Target, bacterial bis(5'-nucleosyl)-tetraphosphatase (symmetrical): MKDEYIKIQEKLKKRLSEKRYAHTIGVSYTAAAMAMRYGLNVDDAAMAGLLHDCAKYMTDDELIEKCKKYGIECSETEKRNGYLLHAKLGAYYVKEKYGIDNDEICSAVRYHTTGKPVMSVLEAIVFTADYIEPGRKILPNFKLIRSMAFVDLDEAVYLILKNTLSYLSDEKKSEAGKEKEIDEHSVEAYKYYKKIHDEKGIK

Starting nanobody, numbered sequentially rather than by an antibody scheme: EVQLVESGGGLVQPGGSLTLSCAASGFTLSNDPLAWYRQAPGKKRELVAFINDDGETYYMDSVKGRFTISRDNAKNSVYLQMNSLRAEDTAVYYCAAYIPAILSLSWGQGTLVTVSS

Structure prediction before any mutation:
């Protein structure tokens, strides 16, 4: 962890904005703490968190161009919402740019924005840490979700997906004129985690 | 040594009420998140109620409005008040708290609640 992590950390400090870098460090250490709670490799979680936004210094058009250059397929949703591609391109960079030969870390980076059905514990940790890290703005239920993240990870993921999808749906009514499509992975993740949630509360 | 002990389980008729308690020793419970879980026969252990360090509460839909989680700092205890009990509430009830000093979830031994005519 120390030498390789520090080298990557220094590269990211030069590439990411000051705000994005601070967030990245927050996610890295939050993911590490969650790995301690859930019995995962702490160094892998810290690395996955450190790299989760490693492609977030590019514009949407630059992300699209890089994905084309590297043969990374882009869905029509991703082409219209290029920011989603930072996760795909970032996952490619984990191994190809940063030399981390670990498929679980690649997958955690790949799905950190959208989630997916049946996330691994590492994937769920990075997804959750991205939402709860100490630098995040206070949102409704935010403190509840932070506490839940260390008690019941599946329930925390459900609450995050519920909040995220509700926010994206309401944004279509914004005066800002900004319109965001919901990635189908997030819809399918929500259905899966809602099913787990409903099974706990059945009747 | 960190320990959680549940009590207050028993046999109760449908529509009845029961209060479960969870007493902590070896640590101060007042600011730690705590959950009540239950495990019905042949089922997985599932979340019922949750209270965080600020006292915010969260309930599964099946128990919302019937169950209330609360703290008593003077007794280093957390309670689950269960009203309007139904047959499907029959389960072993466990309290669990995340203990940062040991980086793990600590569980009680469980207390049986049976809701039957």
């Amino acid at each position: 962890m120390k030498d390789e992590y520090i080298k990557i950390q220094e590269k990211l400090k030069k590439r990411l904005s000051e705000k994005r870098y601070a967030h990245t460090i927050g996610v890295s250490y939050t993911a590490a703490a969650m790995a301690m709670r859930y019995g995962l490799n702490v160094d892998d979680a810290a690395m996955a968190g450190l790299l989760h936004d490693c492609a977030k210094y590019m514009t949407d058009d630059e992300l699209i161009e890089k994905c084309k250059k590297y043969g990374i397929e882009c869905s029509e949703t991703e082409k219209r919402n290029g920011y989603l591609l930072h996760a795909k391109l970032g996952a490619y960079y984990v191994k190809e740019k940063y030399g981390i030969d670990n498929d679980e870390i690649c997958s955690a980076v790949r799905y950190h924005t959208t989630g997916k059905p049946v996330m691994s514990v590492l994937e769920a940790i990075v997804f959750t840490a991205d939402y709860i890290e100490p630098g995040r703005k206070i949102l409704p239920n935010f403190k509840l979700i932070r506490s839940m993240a260390f008690v019941d990870l599946d329930e925390a993921v459900y609450l995050i997906l519920k909040n995220t999808l509700s926010y994206l749906s309401d944004e279509k009514k914004s005066e800002a004129g900004k319109e965001k499509e919901i990635d189908e992975h997030s819809v399918e993740a929500y259905k899966y985690y809602k099913k787990i949630h409903d099974e706990k509360g059945i009747k | 040594e960190v320990q959680l002990v549940e009590s207050g389980g028993g046999l109760v008729q449908p529509g009845g009420s029961l209060t479960l308690s969870c007493a902590a020793s070896g640590f101060t419970l007042s600011n730690d998140p705590l959950a009540w879980y239950r495990q019905a026969p042949g089922k997985k252990r599932e979340l019922v109620a949750f209270i965080n360090d600020d006292g915010e509460t969260y309930y599964m839909d099946s128990v919302k409005g019937r169950f209330t989680i609360s703290r008593d700092n003077a007794k280093n205890s957390v309670y689950l008040q269960m009203n309007s009990l139904r047959a499907e509430d029959t389960a072993v009830y466990y309290c669990a708290a995340y203990i940062p000093a040991i980086l793990s979830l600590s569980w009680g031994q469980g207390t049986l609640v049976t809701v039957s005519s």

All structures and binding effects described here were computed, and none was measured experimentally.

## Candidate 1: E56R

Given E56R, the binder was predicted to bind the target far worse. In the starting design, Glu56 in CDR2 hydrogen-bonded to the backbone of target Leu144. The arginine variant had no reliable pose. Arginine probably could not replace glutamate as a hydrogen-bond acceptor, and it brought positive charge near target Lys143.

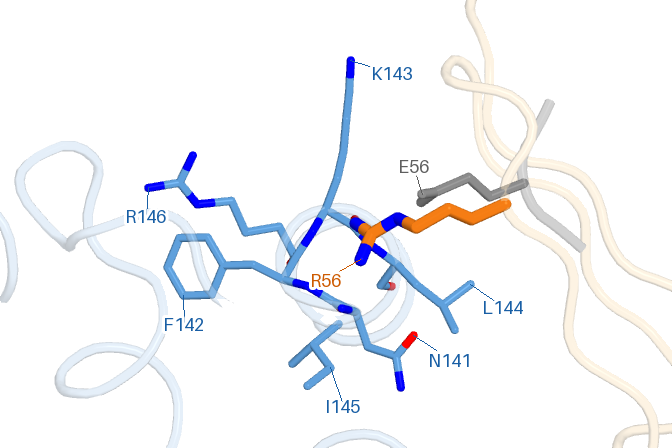
E56R overlaid on the earlier pose, with the old side chain gray, the new one orange, and target residues including Lys143 and Leu144 blue. Dashes in these pictures mark polar contacts in a single prediction; the description keeps to bonds found in a majority of the models.

## Candidate 2: N52L

Predicted affinity with N52L was severely compromised. Asn52 in CDR2 had only brushed target Lys143, Leu144 and Ser147, yet the leucine variant could not be placed with confidence. A small polar amide may have suited this partly polar spot better than a branched hydrocarbon.

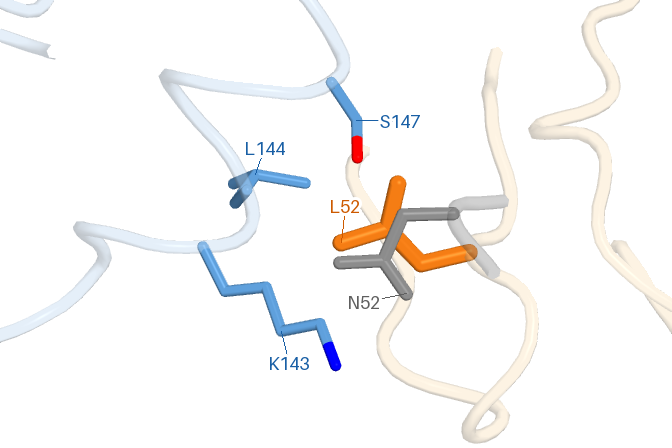
N52L overlaid on the earlier pose, beside target Lys143, Leu144 and Ser147.

## Candidate 3: Y58F

Put simply, Y58F made the modelled binder stick much less tightly. Tyr58 in CDR2 had rested against target Leu144, Met148, Glu155 and Leu159 and hydrogen-bonded to Glu155. Without the hydroxyl, no convincing complex emerged. A bulky side chain with no polar tip may have been a poor neighbour for that carboxylate.

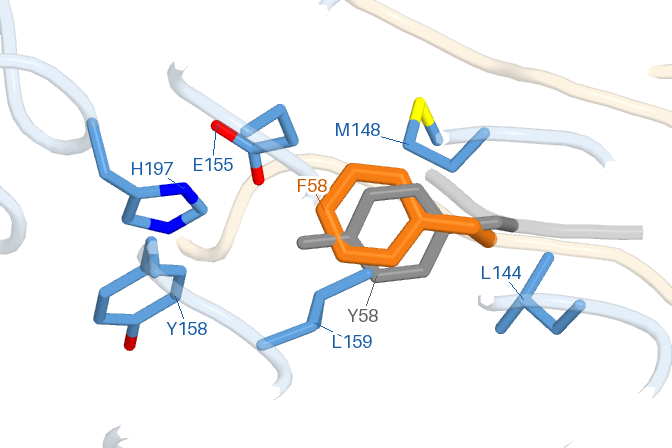
Y58F among target Leu144, Met148, Glu155 and Leu159.

## Candidate 4: Y58V

Taken alone, Y58V was expected to bind more tightly than the starting design, and it was carried forward. Valine kept contact with target Leu144, Met148 and Glu155 but gave up Leu159 and the hydrogen bond.

Elsewhere, binder Asn52 and Asp61 gained hydrogen bonds to target Ser147 and His197, respectively. Binder Glu56 settled against target Leu144, while binder Met60 left target His197. The compact side chain may have let its neighbours seat better, outweighing the losses.

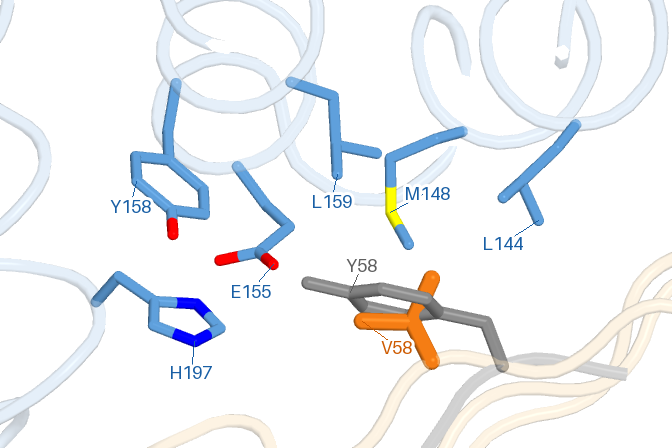
Y58V with target Leu144, Met148, Glu155, Leu159 and His197.

## Candidate 5: T57F

Computed engagement of the target by the T57F variant waned relative to the best design so far. Threonine and phenylalanine at this CDR2 position both merely grazed target Leu144. The ring added no real packing, and the contacts did not explain the loss.

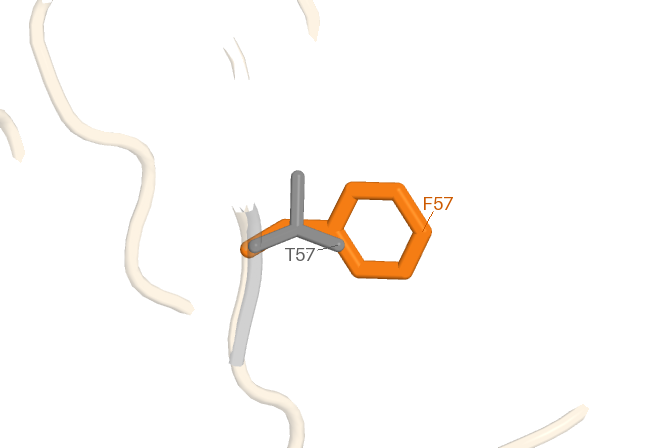
T57F, with no target residue near enough to be drawn.

## Candidate 6: Y59W+Y98V

Against the best design so far, Y59W+Y98V lost heavily on predicted binding. Tyr59 in CDR2 had scarcely reached target His197, whereas Tyr98 in CDR3 had lain against target Arg37 and Phe150. The variant had no dependable pose. Valine may have been too short to replace that ring, or tryptophan too bulky at position 59, but the effects could not be separated.

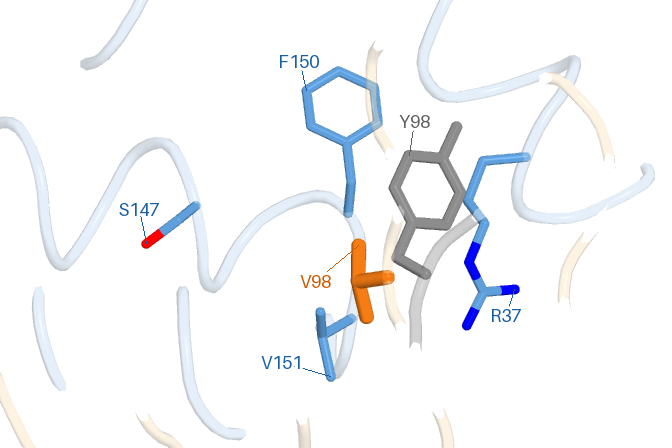
Y98V overlaid on the earlier pose, near target Arg37, Ser147, Phe150 and Val151.

## Candidate 7: V58P

With V58P, the binder was expected to bind far worse. Binder Val58 had contacted target Leu144, Met148 and Glu155, and no trustworthy arrangement was found with proline. The two residues are similar in size, so proline's constrained backbone and missing amide hydrogen were the likelier problem.

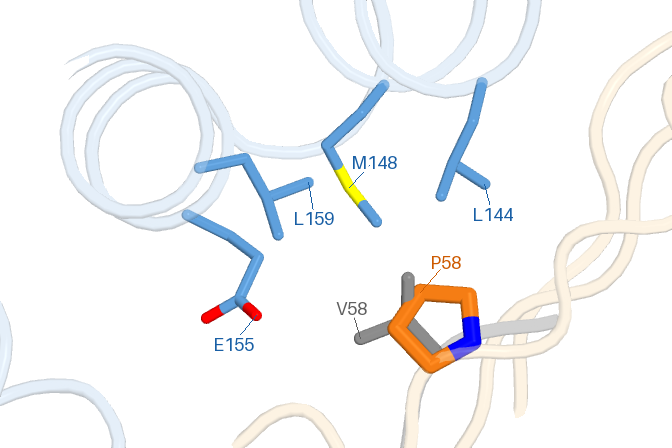
V58P overlaid on the earlier pose, facing target Leu144, Met148, Glu155 and Leu159.

## Candidate 8: F50Y+L103G

For F50Y+L103G, computed affinity was badly compromised, and the binder's placement was uncertain. Phe50 in CDR2 had nestled among target Leu144, Ser147, Met148 and Val151, and Leu103 in CDR3 had covered target Met36. Tyrosine may have pushed a hydroxyl into a mostly nonpolar patch, while glycine removed a side chain and could have loosened the loop. Either change might have been responsible.

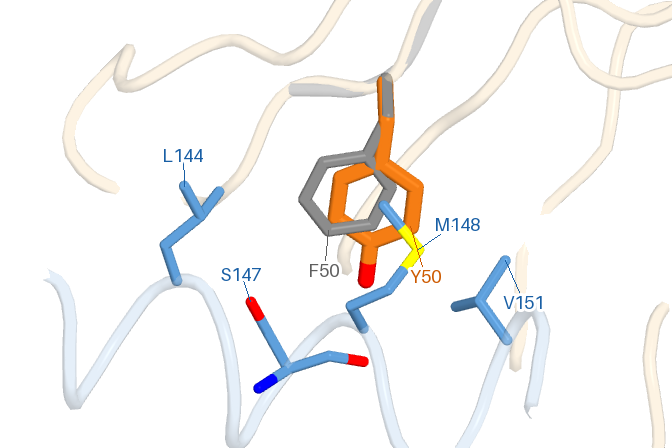
F50Y overlaid on the earlier pose, among target Leu144, Ser147, Met148 and Val151.

## Candidate 9: E56M+Y98V

In short, E56M+Y98V was predicted to make the binder stick far less tightly. No credible pose remained. Methionine lacked the carboxylate of binder Glu56, which had hydrogen-bonded to the backbone of target Leu144, and valine offered target Arg37 and Phe150 less surface than binder Tyr98 had. Both pairs containing Y98V fared poorly, which cast suspicion on it without isolating it.

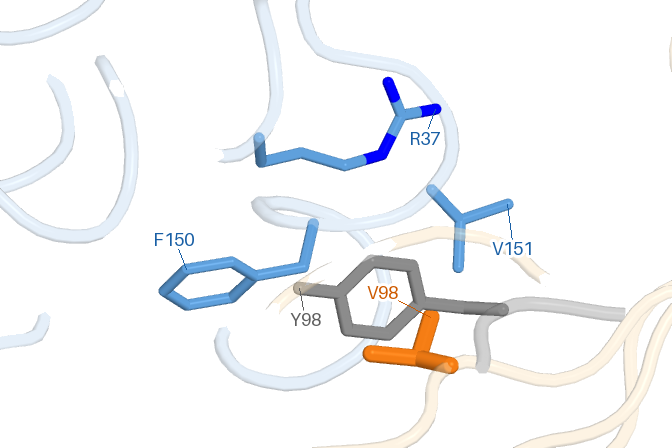
Y98V beside target Arg37, Phe150 and Val151.

## Candidate 10: Y98F

On its own, Y98F was predicted to bind more tightly than the best design so far, and it was kept alongside Y58V. Phenylalanine preserved the contacts with target Arg37 and Phe150, although binder Pro33 lost its packing against target Ser147. An aromatic face can lie against both a guanidinium group and another ring, so the hydroxyl appeared dispensable. The contacts did not show why removing it helped.

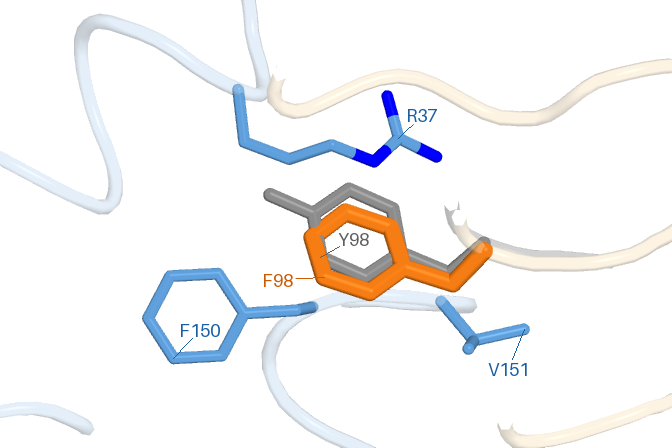
Y98F beside target Arg37, Phe150 and Val151.

## Candidate 11: V58L

With V58L, modelled engagement of the target waned sharply. Leucine retained target Leu144 and reached Leu159 but lost Met148 and Glu155. Binder Pro33 and Tyr37 picked up contacts with target Ser147 and Val151, respectively.

However, the binder also lost the Asp53 salt bridge to target Lys143, the Glu56 packing against target Leu144 and the Asp61 hydrogen bond to target His197. The longer nonpolar side chain seemed to have shifted how the binder sat.

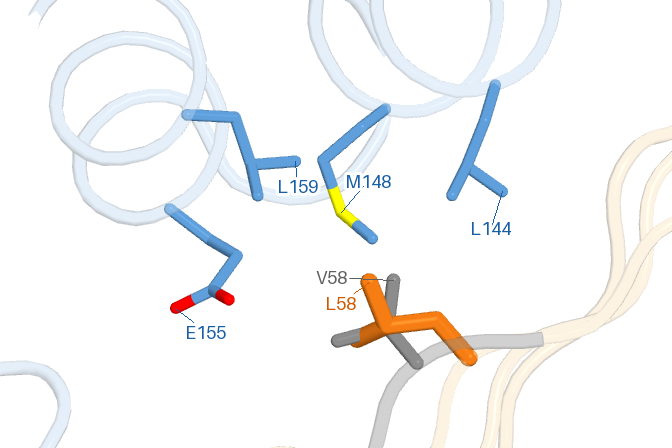
V58L among target Leu144, Met148, Glu155 and Leu159.

## Candidate 12: L105E

Compared with the best design so far, L105E lost by a wide margin on expected binding. Leu105 in CDR3 had leaned on target Arg37 and Val151, and the glutamate variant found no well-defined pose. Although glutamate can pair with arginine, burying its charge beside target Val151 probably cost more than any pairing returned.

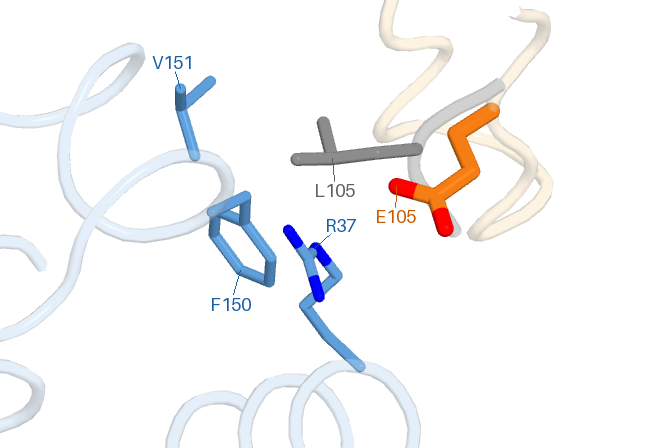
L105E near target Arg37, Phe150 and Val151.

## Candidate 13: F98M

Once given F98M, the binder was computed to bind much worse. Binder Phe98 had pressed against target Arg37 and Phe150, whereas methionine yielded no reliable complex. Hydrophobicity alone seemed insufficient here, with a flexible chain making a poor substitute for a flat, rigid ring.

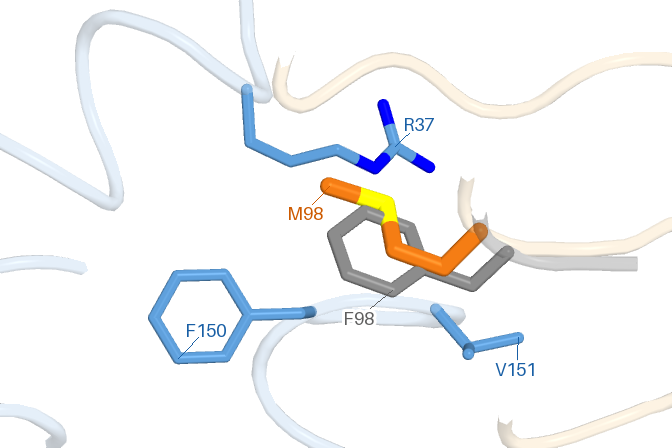
F98M next to target Arg37, Phe150 and Val151.

## Candidate 14: Y59S+L105W

Expected affinity for Y59S+L105W was greatly compromised, and the pose was left in doubt. Tryptophan may have been too large for the space binder Leu105 filled against target Arg37 and Val151. Binder Tyr59 had only skimmed target His197, but its ring could have supported the nanobody's own fold, so neither change could be singled out.

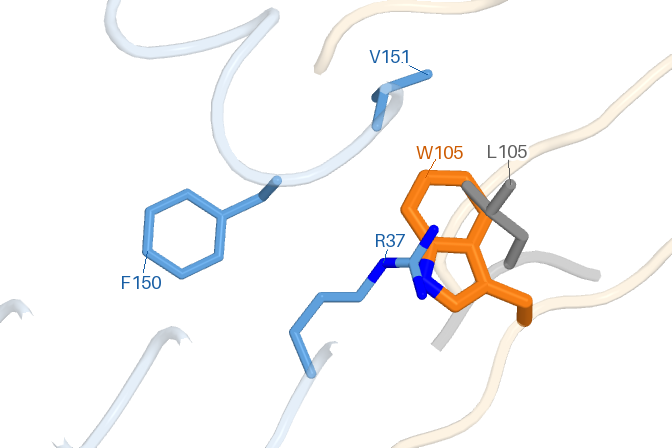
L105W overlaid on the earlier pose, near target Arg37, Phe150 and Val151.

## Candidate 15: F50L

Put plainly, F50L left the binder sticking far less tightly in the prediction. Binder Phe50 had spanned target Leu144, Ser147, Met148 and Val151, and leucine gave no convincing bound arrangement. The smaller side chain, though still nonpolar, probably could not cover the same patch.

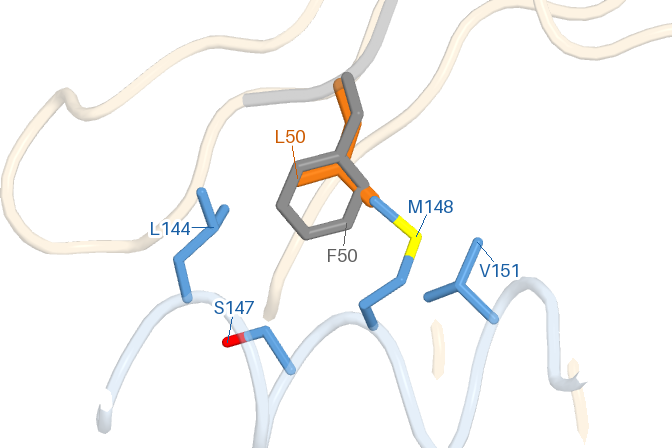
F50L among target Leu144, Ser147, Met148 and Val151.

## Candidate 16: V58Y+I102R

Taken as a pair, V58Y+I102R was expected to bind more tightly than the best design so far, and both changes were kept. Restored binder Tyr58 held on to target Leu144, Met148 and Glu155, and recovered Leu159 and the hydrogen bond to Glu155. Position 102 in CDR3 made no consistent target contact as either isoleucine or arginine.

In the binder's framework, Lys43 and Ser62 gained hydrogen bonds to the backbones of target Ile202 and Lys200, respectively, and Met60 reached target Glu155. Binder Glu56 lost its packing against target Leu144. Tyrosine had earlier ranked below valine, so its value may have depended on the surrounding sequence, or Arg102 may have acted indirectly. Neither change could be credited alone.

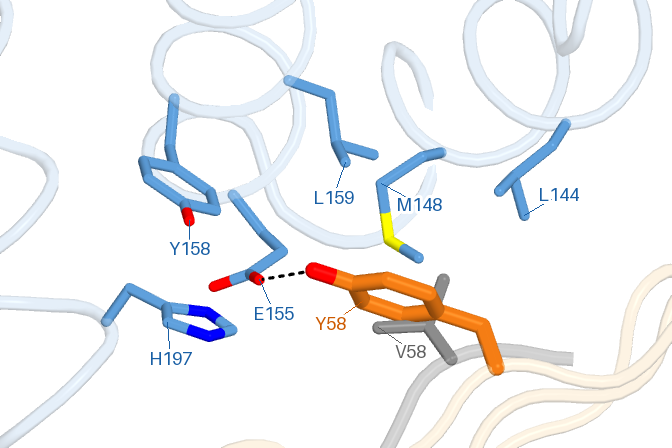
V58Y with target Leu144, Met148, Glu155 and Leu159.

## The resulting design

Candidate 16 was the best overall: EVQLVESGGGLVQPGGSLTLSCAASGFTLSNDPLAWYRQAPGKKRELVAFINDDGETYYMDSVKGRFTISRDNAKNSVYLQMNSLRAEDTAVYYCAAFIPARLSLSWGQGTLVTVSS

With position 58 back at tyrosine, it differed from the start only by Y98F+I102R. It was predicted to bind far better than the start, and its interface was modelled with moderate confidence.

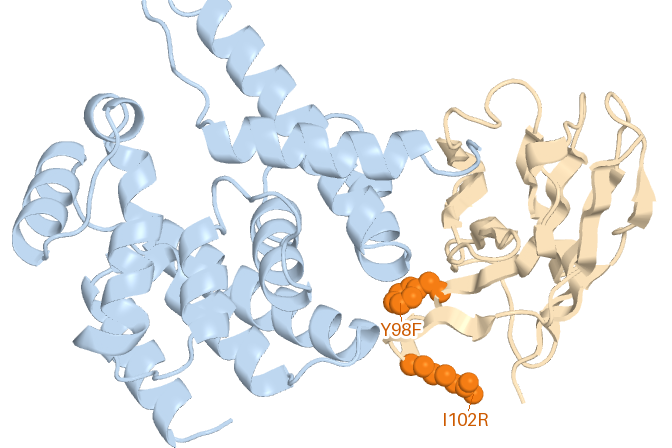
The whole final complex, with the target pale blue, the binder pale orange and side chains that differ from the start as orange spheres.

## What the predictions favored

The predictions favored a binder that covered two neighbouring, largely nonpolar patches on the target's helices. In CDR2, Phe50 spanned target Leu144, Ser147, Met148 and Val151, where leucine was no substitute. Binder position 58 accepted compact valine or hydrogen-bonding tyrosine, but not phenylalanine, leucine or proline.

In CDR3, position 98 did best with an aromatic ring, preferably phenylalanine, against target Arg37 and Phe150. Binder Leu105 met target Arg37 and Val151, and binder Leu103 ended up against target Ala33, Met36 and Phe150, though it was never varied alone.

Around these patches, the preferred designs kept polar Asn52 and acidic Glu56 on the binder. Binder Asp53 paired with target Lys143, and framework residues including Tyr37, Leu47 and Met60 extended the interface, but their alternatives went untested.

The predictions argued against arginine at binder position 56, leucine at 52, phenylalanine at 57, methionine at 98 and glutamate at 105. F50Y, E56M, Y59W, Y59S, Y98V, L103G and L105W appeared only in unfavorable pairs, so the case against each was less certain.